The target is a bacterial metal-sulfur cluster biosynthetic enzyme.

Target sequence: MEKEEAMNIDSLPENLISVFSEVKHPAIASSLIDLGIIRDVTVDARTVRVTFAFPFPDIPIEDVLVSSIADPIRKLGYEIEHAIEVMTDQERDEFLRLETEGWQGL

Starting nanobody, numbered sequentially rather than by an antibody scheme: QVQLQESGGGLVQAGGSLRLSCTASGRTSSLPNRGWFRQAPGKEREFVATVDLILDTTDYADSVKGRFTISRDNAKNTVYLQMNSLKPEDTAVYYCAAATPYRYLTAEYAEYWGQGTQVTVSS

In silico complex, binder last:
């Protein structure tokens, strides 16, 4: 029986769940979780580790996206570490679909 | 549908000034990278200036630094290019461009282009 490591935001402390559910993309009205930008979150004692997934390497808004999560987490008294991954083609296609839906009502 | 419309081009003497405008319409909230390119006859389109509306940062081609300034009016969804100390080599069609926040604005990554506005600088 392998220990599962699937991302499960609902298993985090409620104050952390609030951060991940409420932080929105700066350009569209969707949360980073809903867009698939937040891939993996773990908490070990007082350290939160977040994996970000971006549609391309070296994106211009990387620091804005990371800080939008990291700053609230630090304000809650946690240390934060992060890693950055690039989406696969399939993940990117889904991200672009979700992004289009995020602004089609405007 | 996204549309970019340039205006403000014209004929000006060397040393003069012009201000170009680019007004965006349609679903532009996902296109925060805005900028200007230009193309002189027989030459390839070249980068002039960019502004990132999320980061509030600007960048300029070396040939225009200190003479051109890019700015914006978010309420009008408009970016401007103030061109001072114009030289005959600034003569070109100037194009407005826009791109997603996930790519730097280059000729390759620009997703939308305006129709262009002619700037002619006489000696």
């Amino acid at each position: 029986m392998e220990k599962e490591e699937a991302m499960n935001i609902d298993s985090l402390p409620e104050n952390l769940i609030s951060v991940f559910s409420e932080v929105k993309h700066p350009a569209i009205a969707s949360s980073l979780i809903d867009l698939g930008i937040i891939r993996d979150v773990t908490v070990d004692a007082r350290t939160v580790r977040v994996t970000f997934a971006f549609p391309f390497p070296d994106i211009p808004i990387e620091d804005v996206l990371v800080s939008s999560i990291a700053d609230p987490i630090r304000k809650l008294g946690y240390e934060i570490e992060h890693a950055i991954e690039v989406m696969t083609d399939q993940e990117r296609d889904e991200f672009l679909r979700l992004e289009t839906e995020g602004w089609q009502g405007l | 549908q996204v549309q970019l419309q340039e205006s403000g081009g014209g004929l000006v003497q060397a040393g003069g000034s012009l201000r170009l405008s680019c007004t965006a319409s349609g679903r532009t909230s996902s296109l925060p990278n805005r900028g200007w390119f230009r193309q002189a006859p027989g030459k390839e389109r070249e980068f002039v200036a960019t502004v990132d509306l999320i980061l509030d940062t600007t960048d300029y081609a070396d040939s225009v630094k200190g003479r051109f300034t890019i700015s914006r009016d978010n309420a009008k969804n408009t970016v401007y290019l103030q061109m001072n100390s114009l030289k005959p080599e600034d003569t070109a069609v100037y194009y407005c461009a826009a791109a997603t926040p996930y790519r730097y604005l280059t000729a390759e990554y620009a997703e939308y282009w305006g129709q262009g506005t002619q700037v002619t600088v006489s000696s």

The structures and binding effects below are a model's predictions, plausible but never measured.

## Trial 1: S30G+L31F

Both replacements fall in the nanobody's CDR1. The starting design has no reliable placement on the target, so Ser30 and Leu31 have no known partners. The pair is predicted to strengthen binding and becomes the parent sequence, the design on which further replacements are made. Gly30 grazes the target's Trp103, while Phe31 finds no lasting partner. Glycine's flexibility may help the loop settle, but neither replacement can be credited alone.

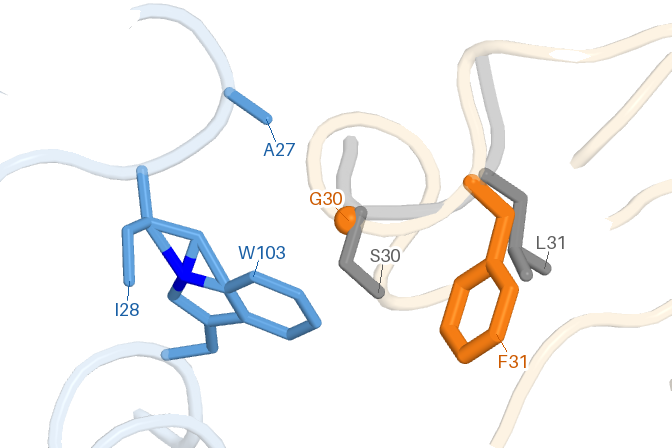
S30G+L31F near target Ala27, Ile28 and Trp103, with old side chains gray, new ones orange and target residues blue. Throughout, dashed lines are the polar contacts of just the one model drawn; a bond that most other predictions lack is treated as absent in the text.

## Trial 2: P32M+A99T

Neither Pro32 in CDR1 nor Ala99 in CDR3 consistently touches the target. Replacing them is computed to be strongly favorable, and both replacements enter the parent sequence. The new residues also stay clear, but binder Phe31 now rests against target His25, Ala27 and Ile28, while binder Leu55 leaves target Val64. The effect looks indirect, perhaps a reshaping of the loops.

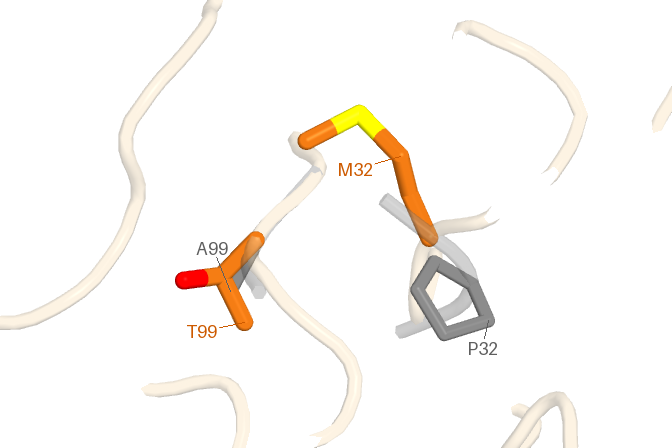
P32M+A99T, with the old binder laid onto the new pose and no target residue close enough to draw.

## Trial 3: F31W+P101Y

Binder Phe31 lies against target His25, Ala27, Ile28, Glu99 and Trp103, and Pro101 in CDR3 brushes target Pro60 and Ile61. Enlarging both is predicted to weaken binding sharply, so the parent sequence stays. Trp31 keeps only target Trp103. Tyr101 reaches target His25, Ile61, Glu99 and Trp103 and hydrogen-bonds to Glu99, but binder Tyr102 loses its packing against that glutamate, and binder Ile54 leaves target Ala27. The larger rings may be displacing neighbors that already fit.

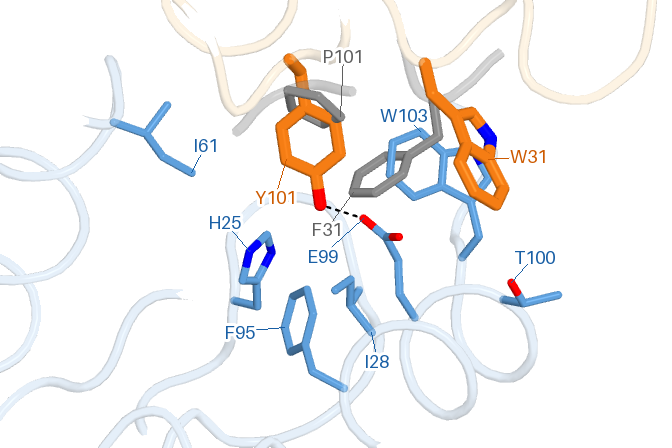
F31W+P101Y among target His25, Ile28, Ile61, Glu99 and Trp103.

## Trial 4: L53F

Leu53 in CDR2 has no regular partner on the target. Phenylalanine here is predicted to strengthen binding and joins the parent sequence. Its ring meets target Trp103, plausibly supplying aromatic packing that leucine could not reach. The target's terminal Leu106 also gains a backbone-to-backbone hydrogen bond with binder Gly30 and contact with binder Asn77.

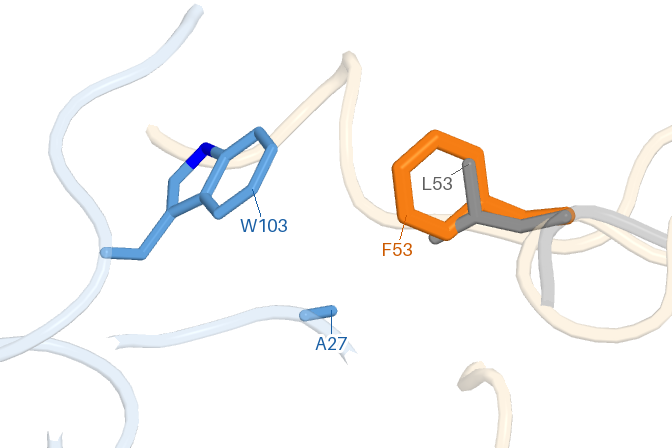
L53F beside target Ala27 and Trp103.

## Trial 5: L55A

Leu55 in CDR2 sits against target Pro60 and Ile61. Trimming it is computed to be highly unfavorable, and the replacement is dropped. Ala55 only skims target Pro60, Ile61 and Val64, while binder Phe53 and Ile54 lose target Trp103 and Ala27, respectively. With the surrounding residues as they are, leucine seems to brace CDR2 against this hydrophobic patch.

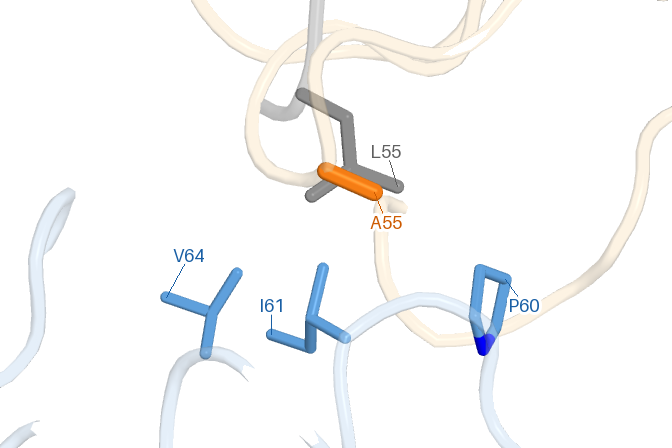
L55A facing target Pro60, Ile61 and Val64.

## Trial 6: G30Y+R103M

Binder Gly30 shares a backbone hydrogen bond with target Leu106, and Arg103 in CDR3 leans on target Phe56. The pair is predicted to weaken binding greatly and is not kept. Met103 still meets Phe56, but Tyr30 has no stable contact. Binder Phe31 loses target Ala27 and Glu99, and binder Phe53 loses target Trp103. A bulky residue may distort CDR1, though losing arginine's charge could matter too.

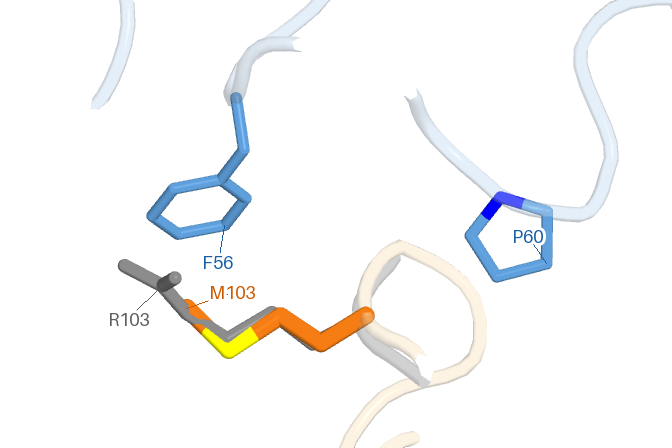
R103M next to target Phe56 and Pro60.

## Trial 7: S29V+Y102R

Ser29 in CDR1 forms a backbone hydrogen bond with target Leu106. Tyr102 in CDR3 hydrogen-bonds to target His25 and Glu99 and nestles among Pro55, Phe56, Ile61, Phe95 and Glu99. This combination is computed to be very unfavorable, leaving the parent sequence unchanged. The nanobody can no longer be placed reliably. Losing the well-embedded tyrosine is the likelier cause, although this trial cannot separate the two.

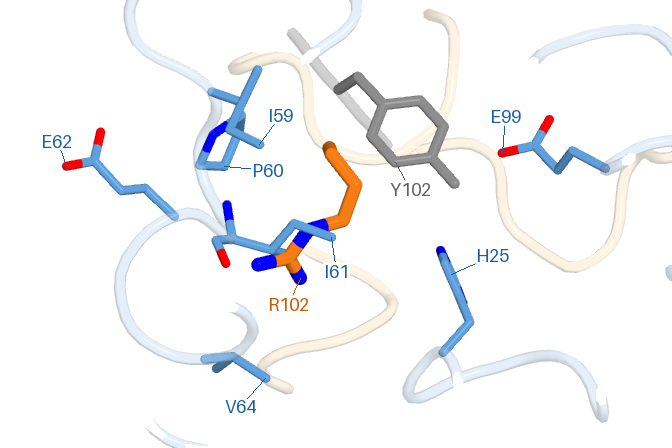
Y102R laid onto the earlier design's pose, near target His25, Ile61 and Glu99.

## Trial 8: A107E

Ala107 in CDR3 makes no sustained contact with the target. Predicted binding is essentially unchanged with glutamate, and the parent sequence keeps alanine. Glu107 also has no partner, so its charge probably faces solvent.

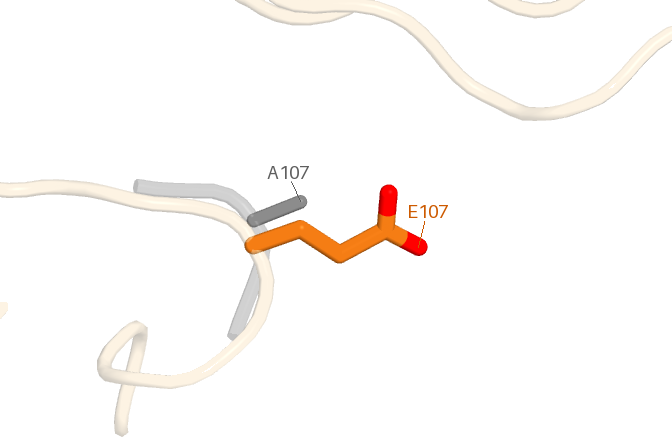
A107E, with no target residue near enough to draw.

## Trial 9: G30S+F31R

Binder Gly30 has its backbone bond to target Leu106, and binder Phe31 touches target His25, Ala27, Glu99 and Trp103. A large weakening of binding is predicted, so both replacements are discarded. Ser30 only brushes target Trp103, and Arg31 retains Ala27 and Trp103 without forming a salt bridge to Glu99. Binder Tyr102 gains packing against target His25, but binder Phe53 and Asn77 lose target Trp103 and Leu106. This CDR1 arrangement may depend on the glycine, the phenyl ring or both.

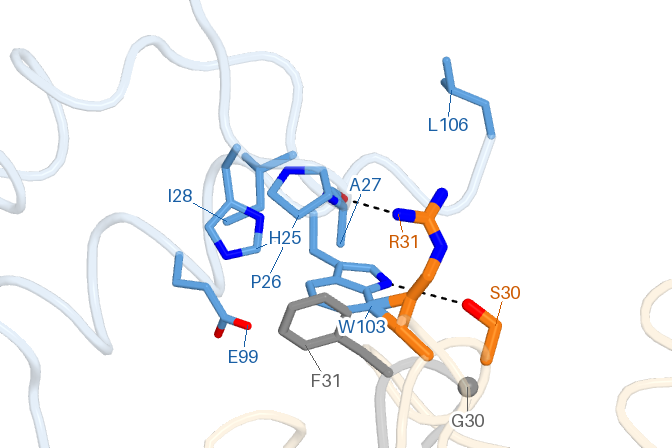
G30S+F31R near target His25, Ala27, Glu99, Trp103 and Leu106.

## Trial 10: L55A+A107E+A110V

Binder Leu55 covers target Pro60 and Ile61, whereas Ala107 and Ala110 in CDR3 stand clear. The set is computed to be unfavorable and is not adopted. Ala55 again makes only glancing contact, and Glu107 and Val110 find no partners. Binder Ile54 gains target Val64, perhaps partly offsetting the missing leucine. However, binder Gly30 loses its bond to target Leu106, and binder Phe31 leaves target Ala27 and Glu99.

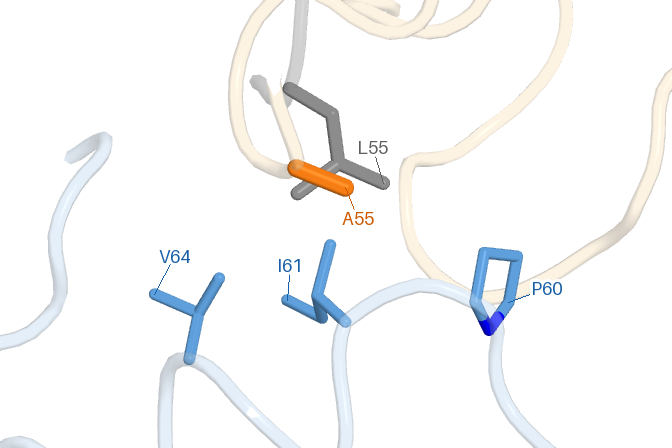
L55A beside target Pro60, Ile61 and Val64.

## Trial 11: N33T+L55A+Y109D

Asn33 in CDR1 grazes target Pro60, binder Leu55 rests on target Pro60 and Ile61, and Tyr109 in CDR3 has no consistent partner. Together the replacements are predicted to weaken binding severely, and none is retained. No dependable complex emerges to explain why. L55A is costly alone in this parent sequence, and the other two may further unsettle the loops.

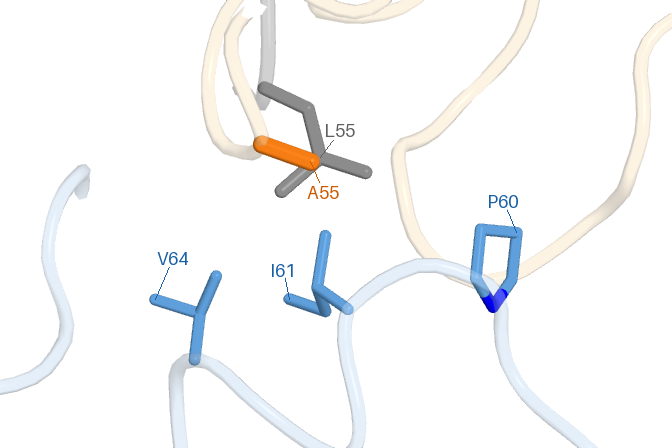
L55A with target Pro60, Ile61 and Val64.

## Trial 12: F53Y+R103D+Y104W

Binder Phe53, Arg103 and Tyr104 contact target Trp103, Phe56 and Pro60, respectively. Changing all three is computed to be strongly unfavorable, so the parent sequence stands. The nanobody's placement becomes uncertain. Short, negative aspartate is probably a poor partner for target Phe56, but either enlarged ring could share the blame.

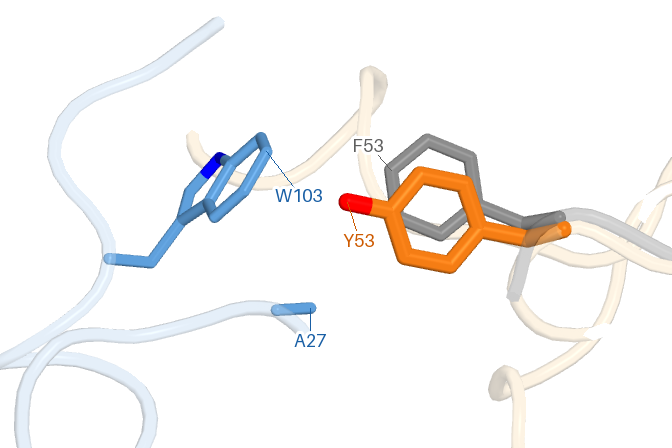
F53Y laid onto the earlier design's pose, by target Ala27 and Trp103.

## Trial 13: G26L+Y104R

Gly26 in CDR1 lightly touches target Leu106, and binder Tyr104 lies against target Pro60. The pair is predicted to weaken binding substantially and is set aside. Arg104 keeps Pro60 and adds a hydrogen bond to the backbone of target Asp58. Leu26 has no lasting contact, however, and target Leu106 parts from binder Gly30 and Asn77. The new bond apparently cannot offset a disturbed CDR1, the loss of a ring against proline, or both.

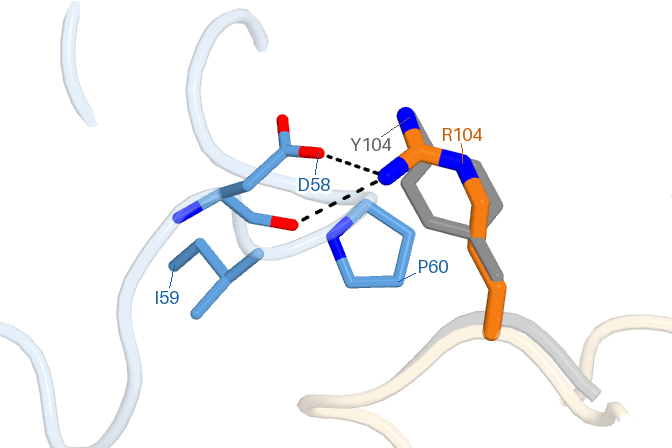
Y104R near target Asp58, Ile59 and Pro60.

## Trial 14: Y102R

This time only binder Tyr102 changes, with its hydrogen bonds to target His25 and Glu99 and its largely hydrophobic surroundings. Arginine is computed to be highly unfavorable, and tyrosine stays. Arg102 forms a salt bridge with target Glu99 and touches Phe56, Phe95 and Leu96, but misses His25, Pro55 and Ile61.

CDR1 shifts as well. Binder Thr28 hydrogen-bonds to target Trp103 through a backbone group, and binder Phe31 moves from target Glu99 toward Gln104 and Gly105. Binder Gly30 and Phe53 lose target Leu106 and Trp103. A salt bridge seems a poor substitute for a ring that fills the pocket and presents a hydroxyl to its polar edge.

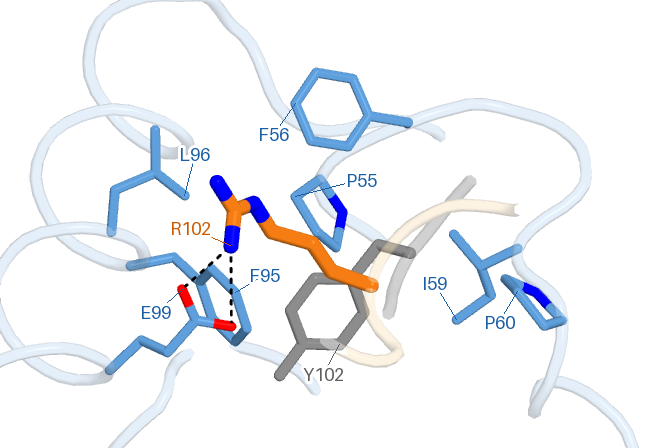
Y102R among target Pro55, Phe56, Phe95, Leu96 and Glu99.

## Trial 15: N33I+L55A+A107E

Binder Asn33 skims target Pro60, binder Leu55 sits on target Pro60 and Ile61, and binder Ala107 stands clear. This set is predicted to strengthen binding and becomes the parent sequence. Ile33 and Glu107 have no regular partners, and Ala55 only brushes target Pro60, Ile61 and Val64. Binder Ser29 gains target Thr100 and Trp103, and binder Met32 also reaches Trp103. Meanwhile binder Gly30 loses its bond to target Leu106, and binder Phe31 leaves target Ala27 and Glu99.

L55A alone is computed to be unfavorable and A107E neutral, which points to Ile33 rearranging CDR1 so that Leu55 is dispensable. That remains an inference, since N33I is never tried alone.

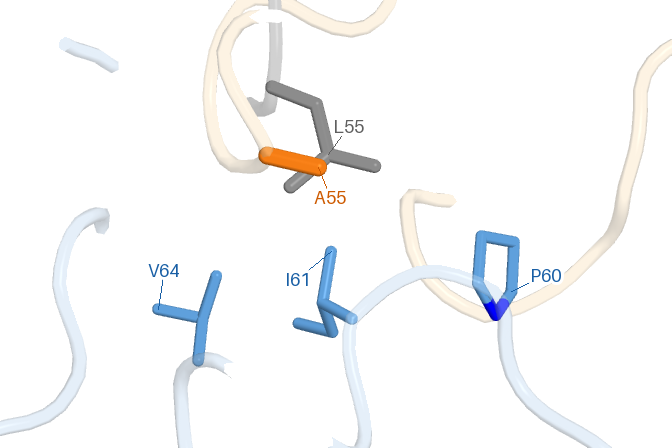
L55A opposite target Pro60, Ile61 and Val64.

## Trial 16: D52F+P101V+R103V

Asp52 in CDR2 grazes target Pro60 and Ile61, binder Pro101 now meets target Trp103, and binder Arg103 lies against target Phe56. These replacements are predicted to weaken binding drastically and are not carried forward. No trustworthy placement remains, so the cause is unresolved. Valines on both sides of binder Tyr102 might shift it, or Phe52 might crowd the interface.

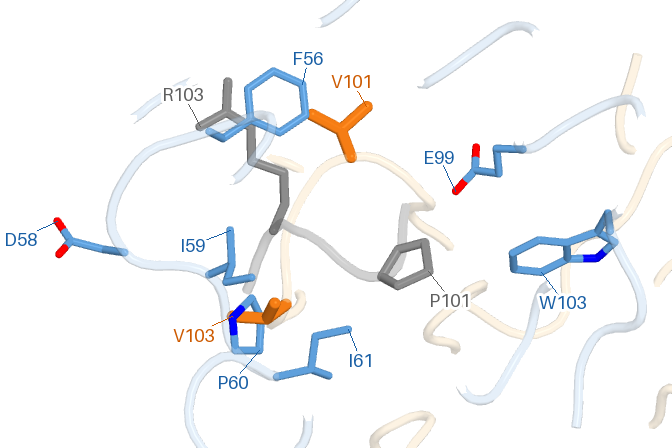
P101V+R103V laid onto the earlier design's pose, near target Phe56, Pro60, Ile61 and Trp103.

## The final design

The best design comes from trial 15 and carries S30G+L31F+P32M+N33I+L53F+L55A+A99T+A107E. It is predicted to bind far more strongly than the start, with a confidently modelled interface.

Final sequence: QVQLQESGGGLVQAGGSLRLSCTASGRTSGFMIRGWFRQAPGKEREFVATVDFIADTTDYADSVKGRFTISRDNAKNTVYLQMNSLKPEDTAVYYCAATTPYRYLTEEYAEYWGQGTQVTVSS

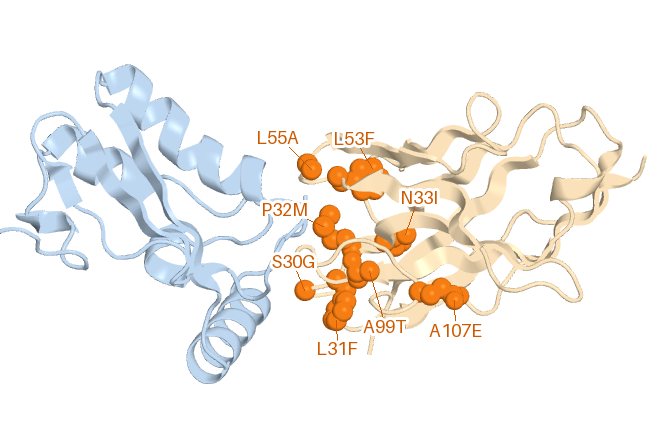
The final complex, with the target pale blue, the binder pale orange and side chains that differ from the start as orange spheres.

The predictions favor a tyrosine anchor at binder position 102, hydrogen-bonded to target His25 and Glu99 and enclosed by Pro55, Phe56, Ile59, Ile61 and Phe95. They also favor keeping its neighbors: binder Pro101 against target Trp103, long Arg103 along target Phe56, and aromatic Tyr104 on target Pro60. Those neighbors change only in combinations, so their individual importance is less certain.

Elsewhere, the modelled interface relies mostly on hydrophobic cover. Binder Ile54 spans target Pro26, Ile61, Val64 and Leu106, binder Met32 meets target Trp103 and Leu106, and small Ser29 fits against target Thr100 and Trp103. Framework Arg72 and Lys76 lie against target Leu106, with Lys76 hydrogen-bonding to its backbone. Glycine at binder position 30 and phenylalanines at 31 and 53 accompany predicted gains, although they are not among the final design's main contacts.

The predictions argue against arginine at binder position 102, and against shortening Leu55 without a compensating change. More tentatively, they disfavor replacing binder Gly26, Gly30 or Phe31 with larger residues, or accepting a new polar bond at the expense of established packing.